Client: Which surface of my target does this minibinder cover? The target is an integrase SAM-like N-terminal domain-containing protein from Nanoarchaeota.

Target sequence: MVKKSKKEGMGLEEIEKLWETIKPFLTKEALERLSNLKVAHTEKWLNAVIIIYQYIQRMLMTGKEVKIDERTLKNLLENLFKEEKRRPKIRFIH

Starting binder: SDNEILEKMIKYFGNPSSAQPEPEMKLLIALLLDKAKAKGIERQAEEYRLLMKAKREVEAGKSLREVKREVAEEARRILARRRAQ

Folding the sequences together gives this model.
């Protein structure tokens, strides 16, 4: 089984699978906002899908219920924009 | 710990009155399977087999309440056996 890092290996097909995976966790309003982002700012949408998936993953694994409303989405997107300005590089040191 | 995945299964699936939509159940099972693989399938063989059975049952359309009950019951049996050894 070949494993790729999210940054290096995420093709459109993989992102669309993540998109379909996260949709059920969004309220109607949050889904609409992300759908608008996909159209208006596709590169930001790609990054947003990944960040939202990671958030859902973390919340589920701590045993919490996950429903992402518009407020939670706004907070996640604000953090994404801050980190995108400074974009950390993910490296393997070896 | 070696029992972390069992404990999570009991905690998450052990309340059959909680409603979880099928997509949430599928994702949770997938995440626990990934954790079992990362810890080593030989060390986590019982967890892996139980989660794979649950995955197949959900995909086959079995009642989510029944799948939760079965997973939690079997996880409790495994944990009790390990603690008695």
């Amino acid at each position: 089984m070949v494993k790729k890092s999210k940054k290096e290996g995420m093709g459109l097909e993989e992102i669309e699978k993540l998109w379909e995976t996260i949709k059920p966790f969004l309220t109607k309003e949050a889904l609409e906002r992300l759908s608008n982002l996909k159209v208006a700012h596709t590169e930001k949408w790609l990054n947003a899908v990944i960040i939202i998936y990671q958030y859902i993953q973390r919340m589920l694994m701590t045993g919490k219920e996950v429903k992402i409303d518009e407020r939670t989405l706004k907070n996640l997107l604000e953090n994404l924009f801050k980190e995108e300005k400074r974009r950390p590089k993910i490296r393997f040191i070896h | 710990s070696d029992n972390e995945i069992l404990e999570k299964m009991i905690k998450y699936f052990g309340n059959p009155s909680s409603a979880q939509p099928e997509p949430e159940m599928k994702l949770l099972i997938a995440l626990l399977l990934d954790k079992a693989k990362a810890k080593g399938i030989e060390r986590q063989a019982e967890e892996y087999r139980l989660l794979m059975k649950a995955k197949r049952e959900v995909e086959a359309g079995k009642s989510l309440r029944e799948v939760k009950r079965e997973v939690a019951e079997e996880a409790r049996r495994i944990l009790a056996r390990r603690r008695a050894q």

Consultant: The site to consider spans the target's helical segments T21 to F25 and Y53 to T62, plus the loop from G63 to E65. The starting binder has no reliable pose there. All structures and binding verdicts here are computed, and none is measured.

Client: Would ordering Q20Y give me a better binder? Q20 is in a binder loop and has no dependable contacts.

Consultant: No, a worse one is predicted. The pose stays uncertain, so contacts cannot explain why. The starting sequence remains the baseline, the best design so far.

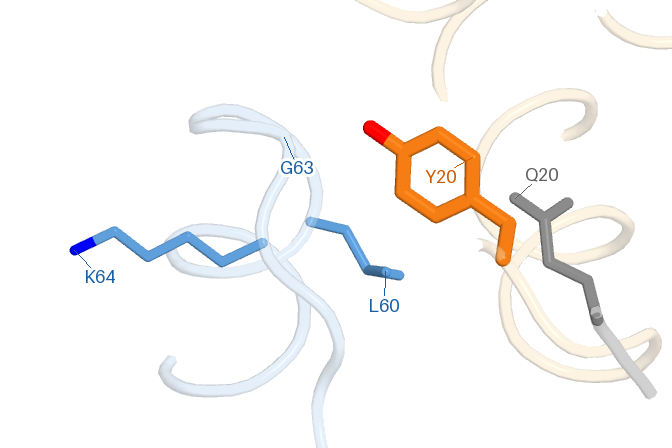
Q20Y near target L60, G63 and K64, with the old side chain gray, the new one orange and target residues blue. Throughout, dashed lines are the polar contacts of just the one model drawn; the text follows the consensus of the predictions, so the two can differ.

Client: How does binding shift, if at all, with S18V, E24S and L28A? S18 is in the binder's loop and the others are in helix 2, all without established contacts.

Consultant: Predicted binding shifts upward, and a credible pose appears. V18 rests against target K64 and E65, S24 meets F25, and A28 grazes L60 and M61. Smaller side chains may let helix 2 approach the target, though no edit can be credited alone. All three enter the baseline.

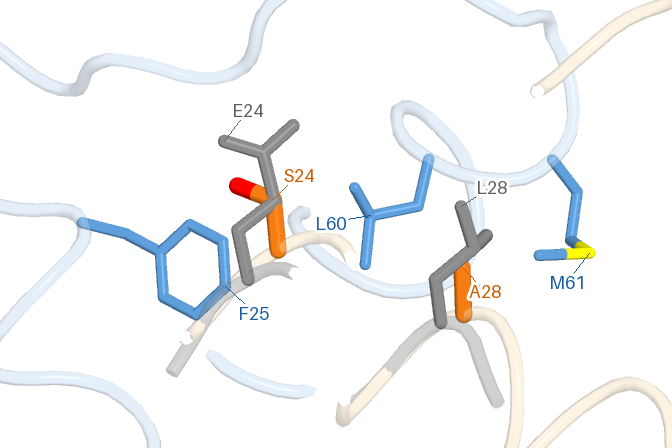
E24S and L28A with target F25, L60 and M61.

Client: Is A19K with S24L and A28F an improvement over the baseline? Loop residue A19 brushes target E65, S24 lies against F25, and A28 just reaches L60 and M61.

Consultant: No, it's predicted to be a large step backward, with no trustworthy pose. Restoring bulk at 24 and 28 may hold the helix away, but the lysine could also contribute.

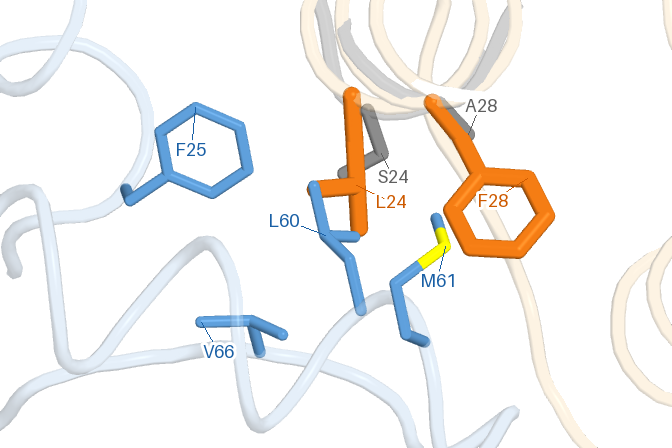
S24L and A28F laid onto the baseline pose, with target F25, L60, M61 and V66.

Client: Would K11P, L31F and L32H together give me a better binder? K11 in helix 1 touches target T62. In helix 2, L31 contacts Q57 and M61, and L32 also meets M61.

Consultant: No, a far worse one in the model, which cannot place it reliably. Proline can disrupt a helix, and the leucines around target M61 give way to rigid rings. Any of these could be responsible.

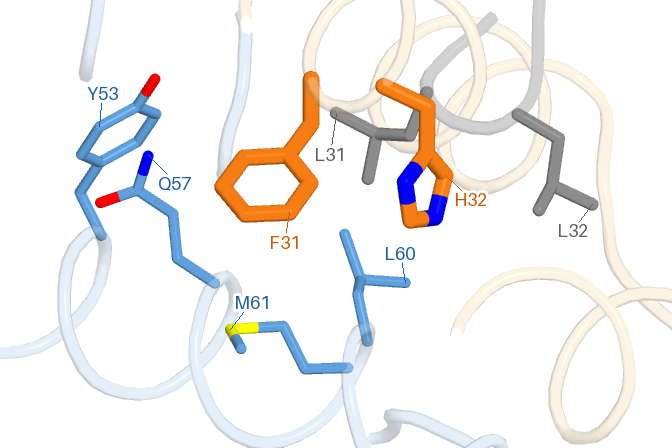
L31F and L32H with target Y53, Q57, L60 and M61.

Client: What does V18D do to binding? The valine sits against target K64 and E65.

Consultant: Expected binding drops sharply, and the pose becomes uncertain. Valine can pack on the carbon stretches of those charged side chains. Aspartate probably loses that packing and may repel E65, despite the nearby lysine.

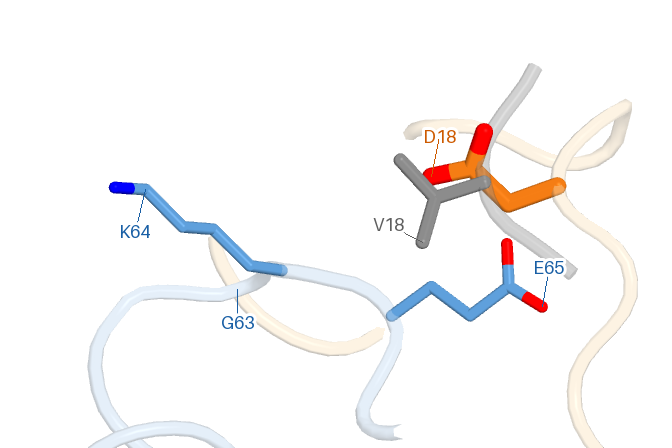
V18D laid onto the baseline pose, with target G63, K64 and E65.

Client: Does Y12Q improve on the baseline? Y12, in helix 1, leans on target L60.

Consultant: No, it's a big predicted setback, without a dependable pose. A flexible, polar glutamine is probably a poor partner for this nonpolar patch.

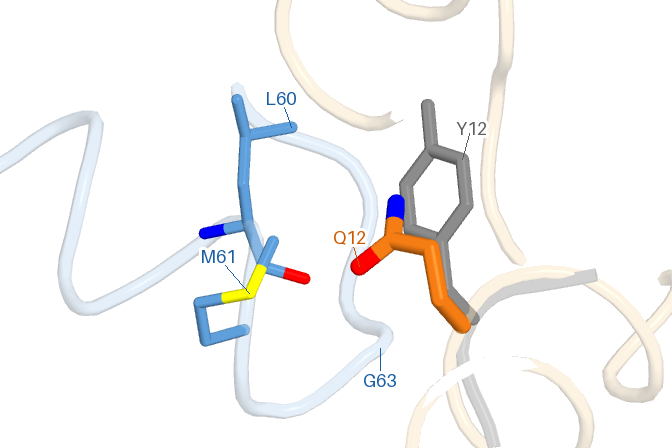
Y12Q laid onto the baseline pose, with target L60, M61 and G63.

Client: Would I get a better binder with K11D, A19Y and A28P? K11 contacts target T62, while A19 skims E65 and A28 skims L60 and M61.

Consultant: No, a much worse one is expected, and no pose is convincing. Proline inside helix 2 is a plausible cause, since it cannot donate a backbone hydrogen bond. The charge reversal at 11 and added bulk at 19 are also suspects.

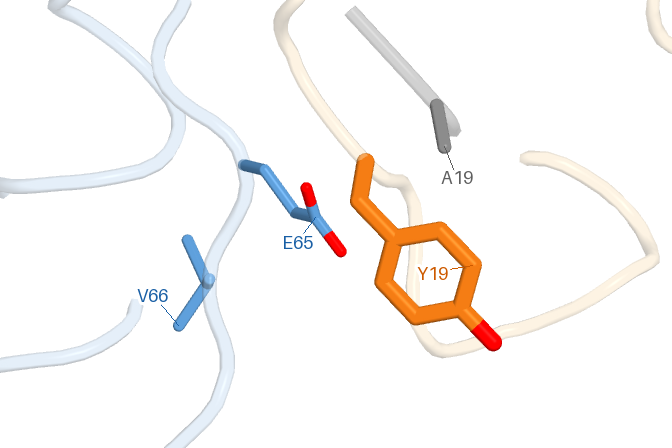
A19Y laid onto the baseline pose, with target E65 and V66.

Client: Can you tell me how binding shifts with Q20R? The glutamine makes only glancing contact with target G63 and K64.

Consultant: It shifts strongly upward in the prediction. R20 hydrogen-bonds to the backbone of target G63 and forms a salt bridge with E65. Binder P21 now packs against E65 and S24 hydrogen-bonds to it, while V18 loses touch with it. Arginine's reach and hydrogen-bond donors likely help secure the target loop. Q20R joins the baseline.

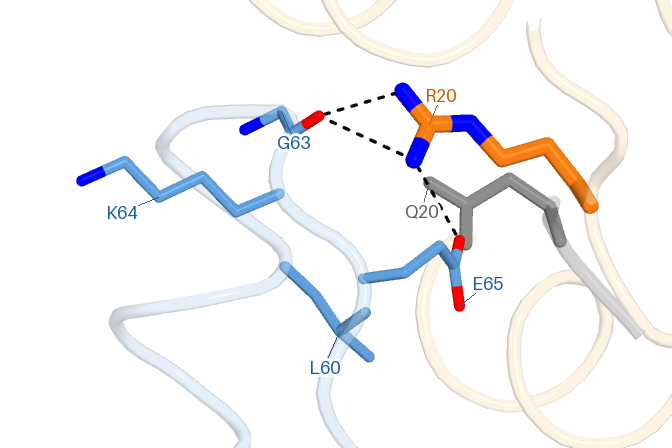
Q20R with target L60, G63, K64 and E65.

Client: Is S24T an improvement? The serine now has that hydrogen bond to target E65.

Consultant: No, the model sees a large step backward and no settled pose. Threonine keeps the hydroxyl, so its extra methyl may crowd a tight spot or turn the hydroxyl away.

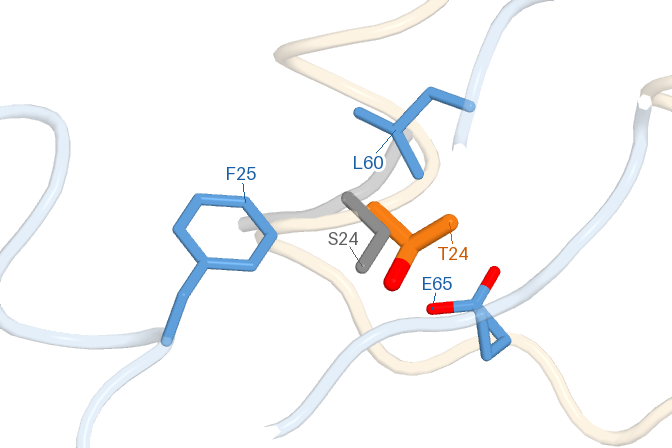
S24T laid onto the baseline pose, with target F25, L60 and E65.

Client: Would ordering L31N get me a better binder? The leucine lies across target Q57 and M61.

Consultant: No, a far worse one is predicted. Yet N31 still touches both and adds a hydrogen bond to Q57, while binder L27 gains contact with target I56. The contacts alone don't explain the drop. Possibly the new bond cannot repay the loss of leucine's nonpolar surface and helix-forming tendency.

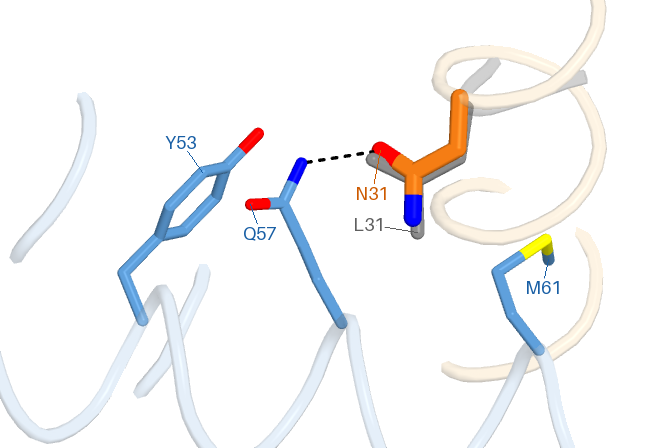
L31N with target Y53, Q57 and M61.

Client: Does binding move with P21Y? This binder proline, in the loop before helix 2, packs against target E65.

Consultant: It moves far downward in the model, and the pose is no longer reliable. Proline may hold the loop in a useful shape, or tyrosine may be too large here.

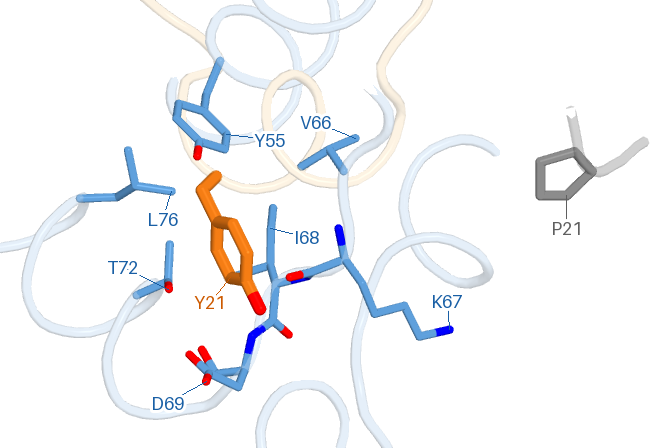
P21Y laid onto the baseline pose, with target Y55, V66, K67, I68, D69, T72 and L76.

Client: Does combining K11T, R20K and L31H beat the baseline? K11 touches target T62 and G63, R20 bonds to the G63 backbone and E65, and L31 contacts Q57 and M61.

Consultant: No, it's predicted to fall well behind, with no credible pose. Lysine keeps the charge at 20 but lacks arginine's broad hydrogen-bonding group. Since L31 and K11 also change, this doesn't show that lysine alone is harmful.

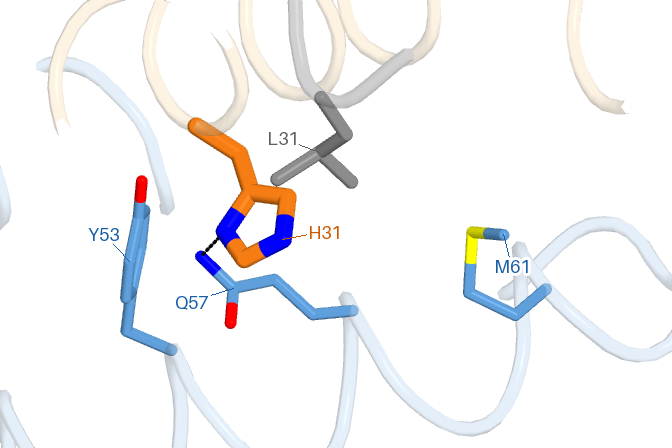
L31H with target Y53, Q57 and M61.

Client: Would S24R make a better binder, replacing the serine that hydrogen-bonds to target E65?

Consultant: No, a much worse one by prediction, and its placement is uncertain. Arginine could in principle pair with E65, but there seems to be too little room. Every larger residue tried at 24 appears in a design ranked below its serine counterpart.

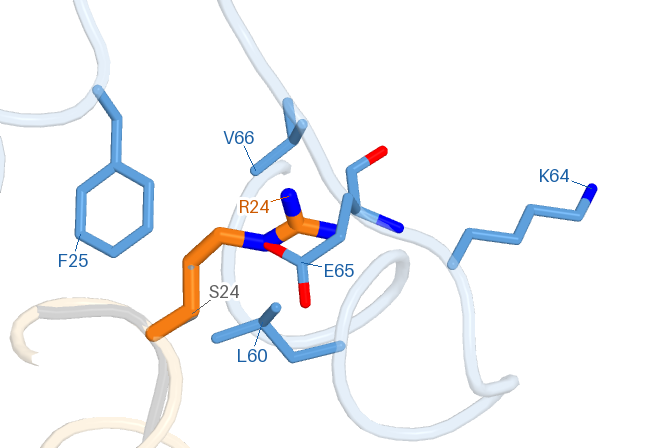
S24R laid onto the baseline pose, with target F25, L60, K64, E65 and V66.

Client: How does binding respond to L31R, at the leucine covering target Q57 and M61?

Consultant: Computed binding falls steeply, with no firm pose. A charged group likely suits the methionine surface poorly. Together with L31N, this suggests the position needs nonpolar packing.

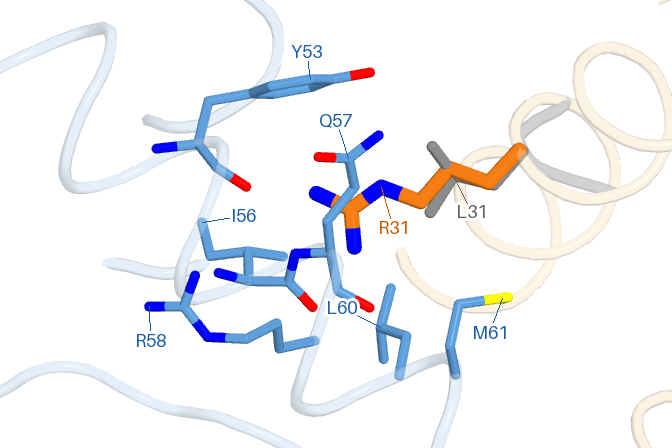
L31R laid onto the baseline pose, with target Y53, I56, Q57, R58, L60 and M61.

Client: Is L27K a step forward? L27, in helix 2, nestles among target T21, F25 and L60.

Consultant: No, it's a major predicted step back, and the model loses the pose. Lysine would probably bury a charge in a largely hydrophobic patch, with no partner to offset it.

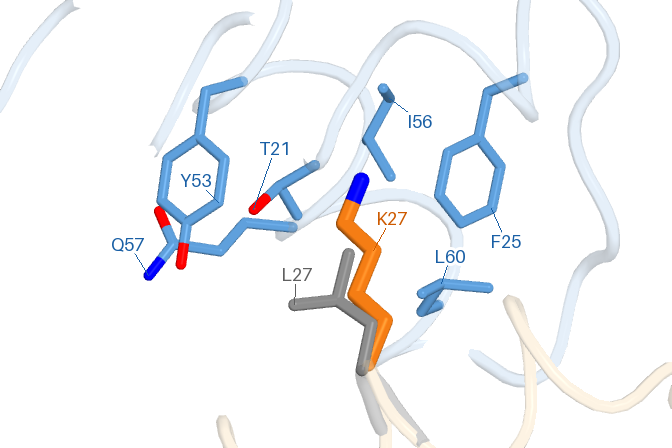
L27K laid onto the baseline pose, with target T21, F25, Y53, I56, Q57 and L60.

Client: Would ordering Y12V give me a better binder? In this baseline, the tyrosine only brushes target L60, G63 and E65.

Consultant: Yes, a better one is predicted. V12 packs against target M61, and binder V18 regains E65. R20 now hydrogen-bonds to the backbone of K64, giving up its G63 bond and salt bridge, and P21 loses contact with E65. A compact nonpolar residue may seat helix 1 better than bulky tyrosine or polar glutamine, though the rearranged loop contacts blur the cause. Y12V enters the baseline.

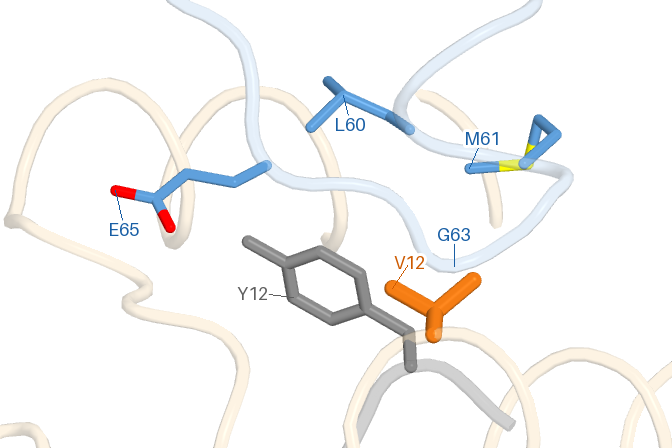
Y12V with target L60, M61, G63 and E65.

Client: Which design is best overall?

Consultant: The one carrying Y12V, S18V, Q20R, E24S and L28A. It has a confident modelled interface and is predicted to bind far better than the start.

Final sequence: SDNEILEKMIKVFGNPSVARPEPSMKLAIALLLDKAKAKGIERQAEEYRLLMKAKREVEAGKSLREVKREVAEEARRILARRRAQ

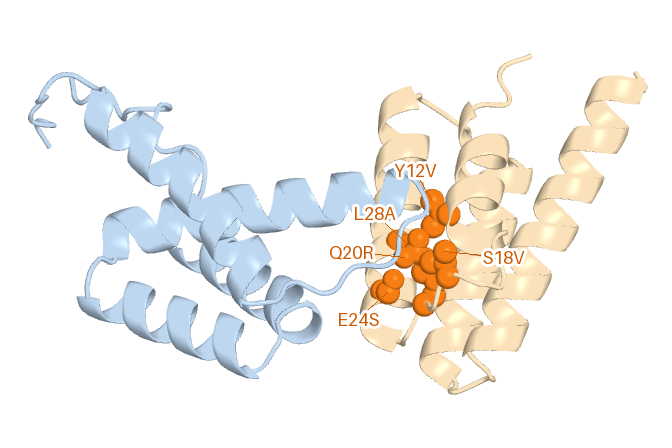
The final complex, with the target pale blue, the binder pale orange and side chains that differ from the start as orange spheres.

Client: So what does this target want from a binder?

Consultant: The predictions favor nonpolar packing on its helices. Binder L27 covers target T21, F25, Y53 and L60, and L31 covers Q57 and M61. Binder V12, L32 and K35 also gather around M61, K11 meets T62, and P23 rests on P24 and F25. Of these, only positions 12, 27 and 31 are tested singly, favoring valine at 12 and leucine at the other two.

Along the target loop, the predictions favor valine at binder position 18, proline at 21 and arginine at 20. That arginine hydrogen-bonds to the loop backbone, and its salt bridge is absent from the best design. They also favor a small serine at 24, beside target F25, and less certainly alanine at 28.

They disfavor polar or charged replacements at 12, 27 and 31, aspartate at 18, tyrosine at 21, and extra bulk at 24, even a methyl. New prolines inside the helices look risky too, though they appear only alongside other edits.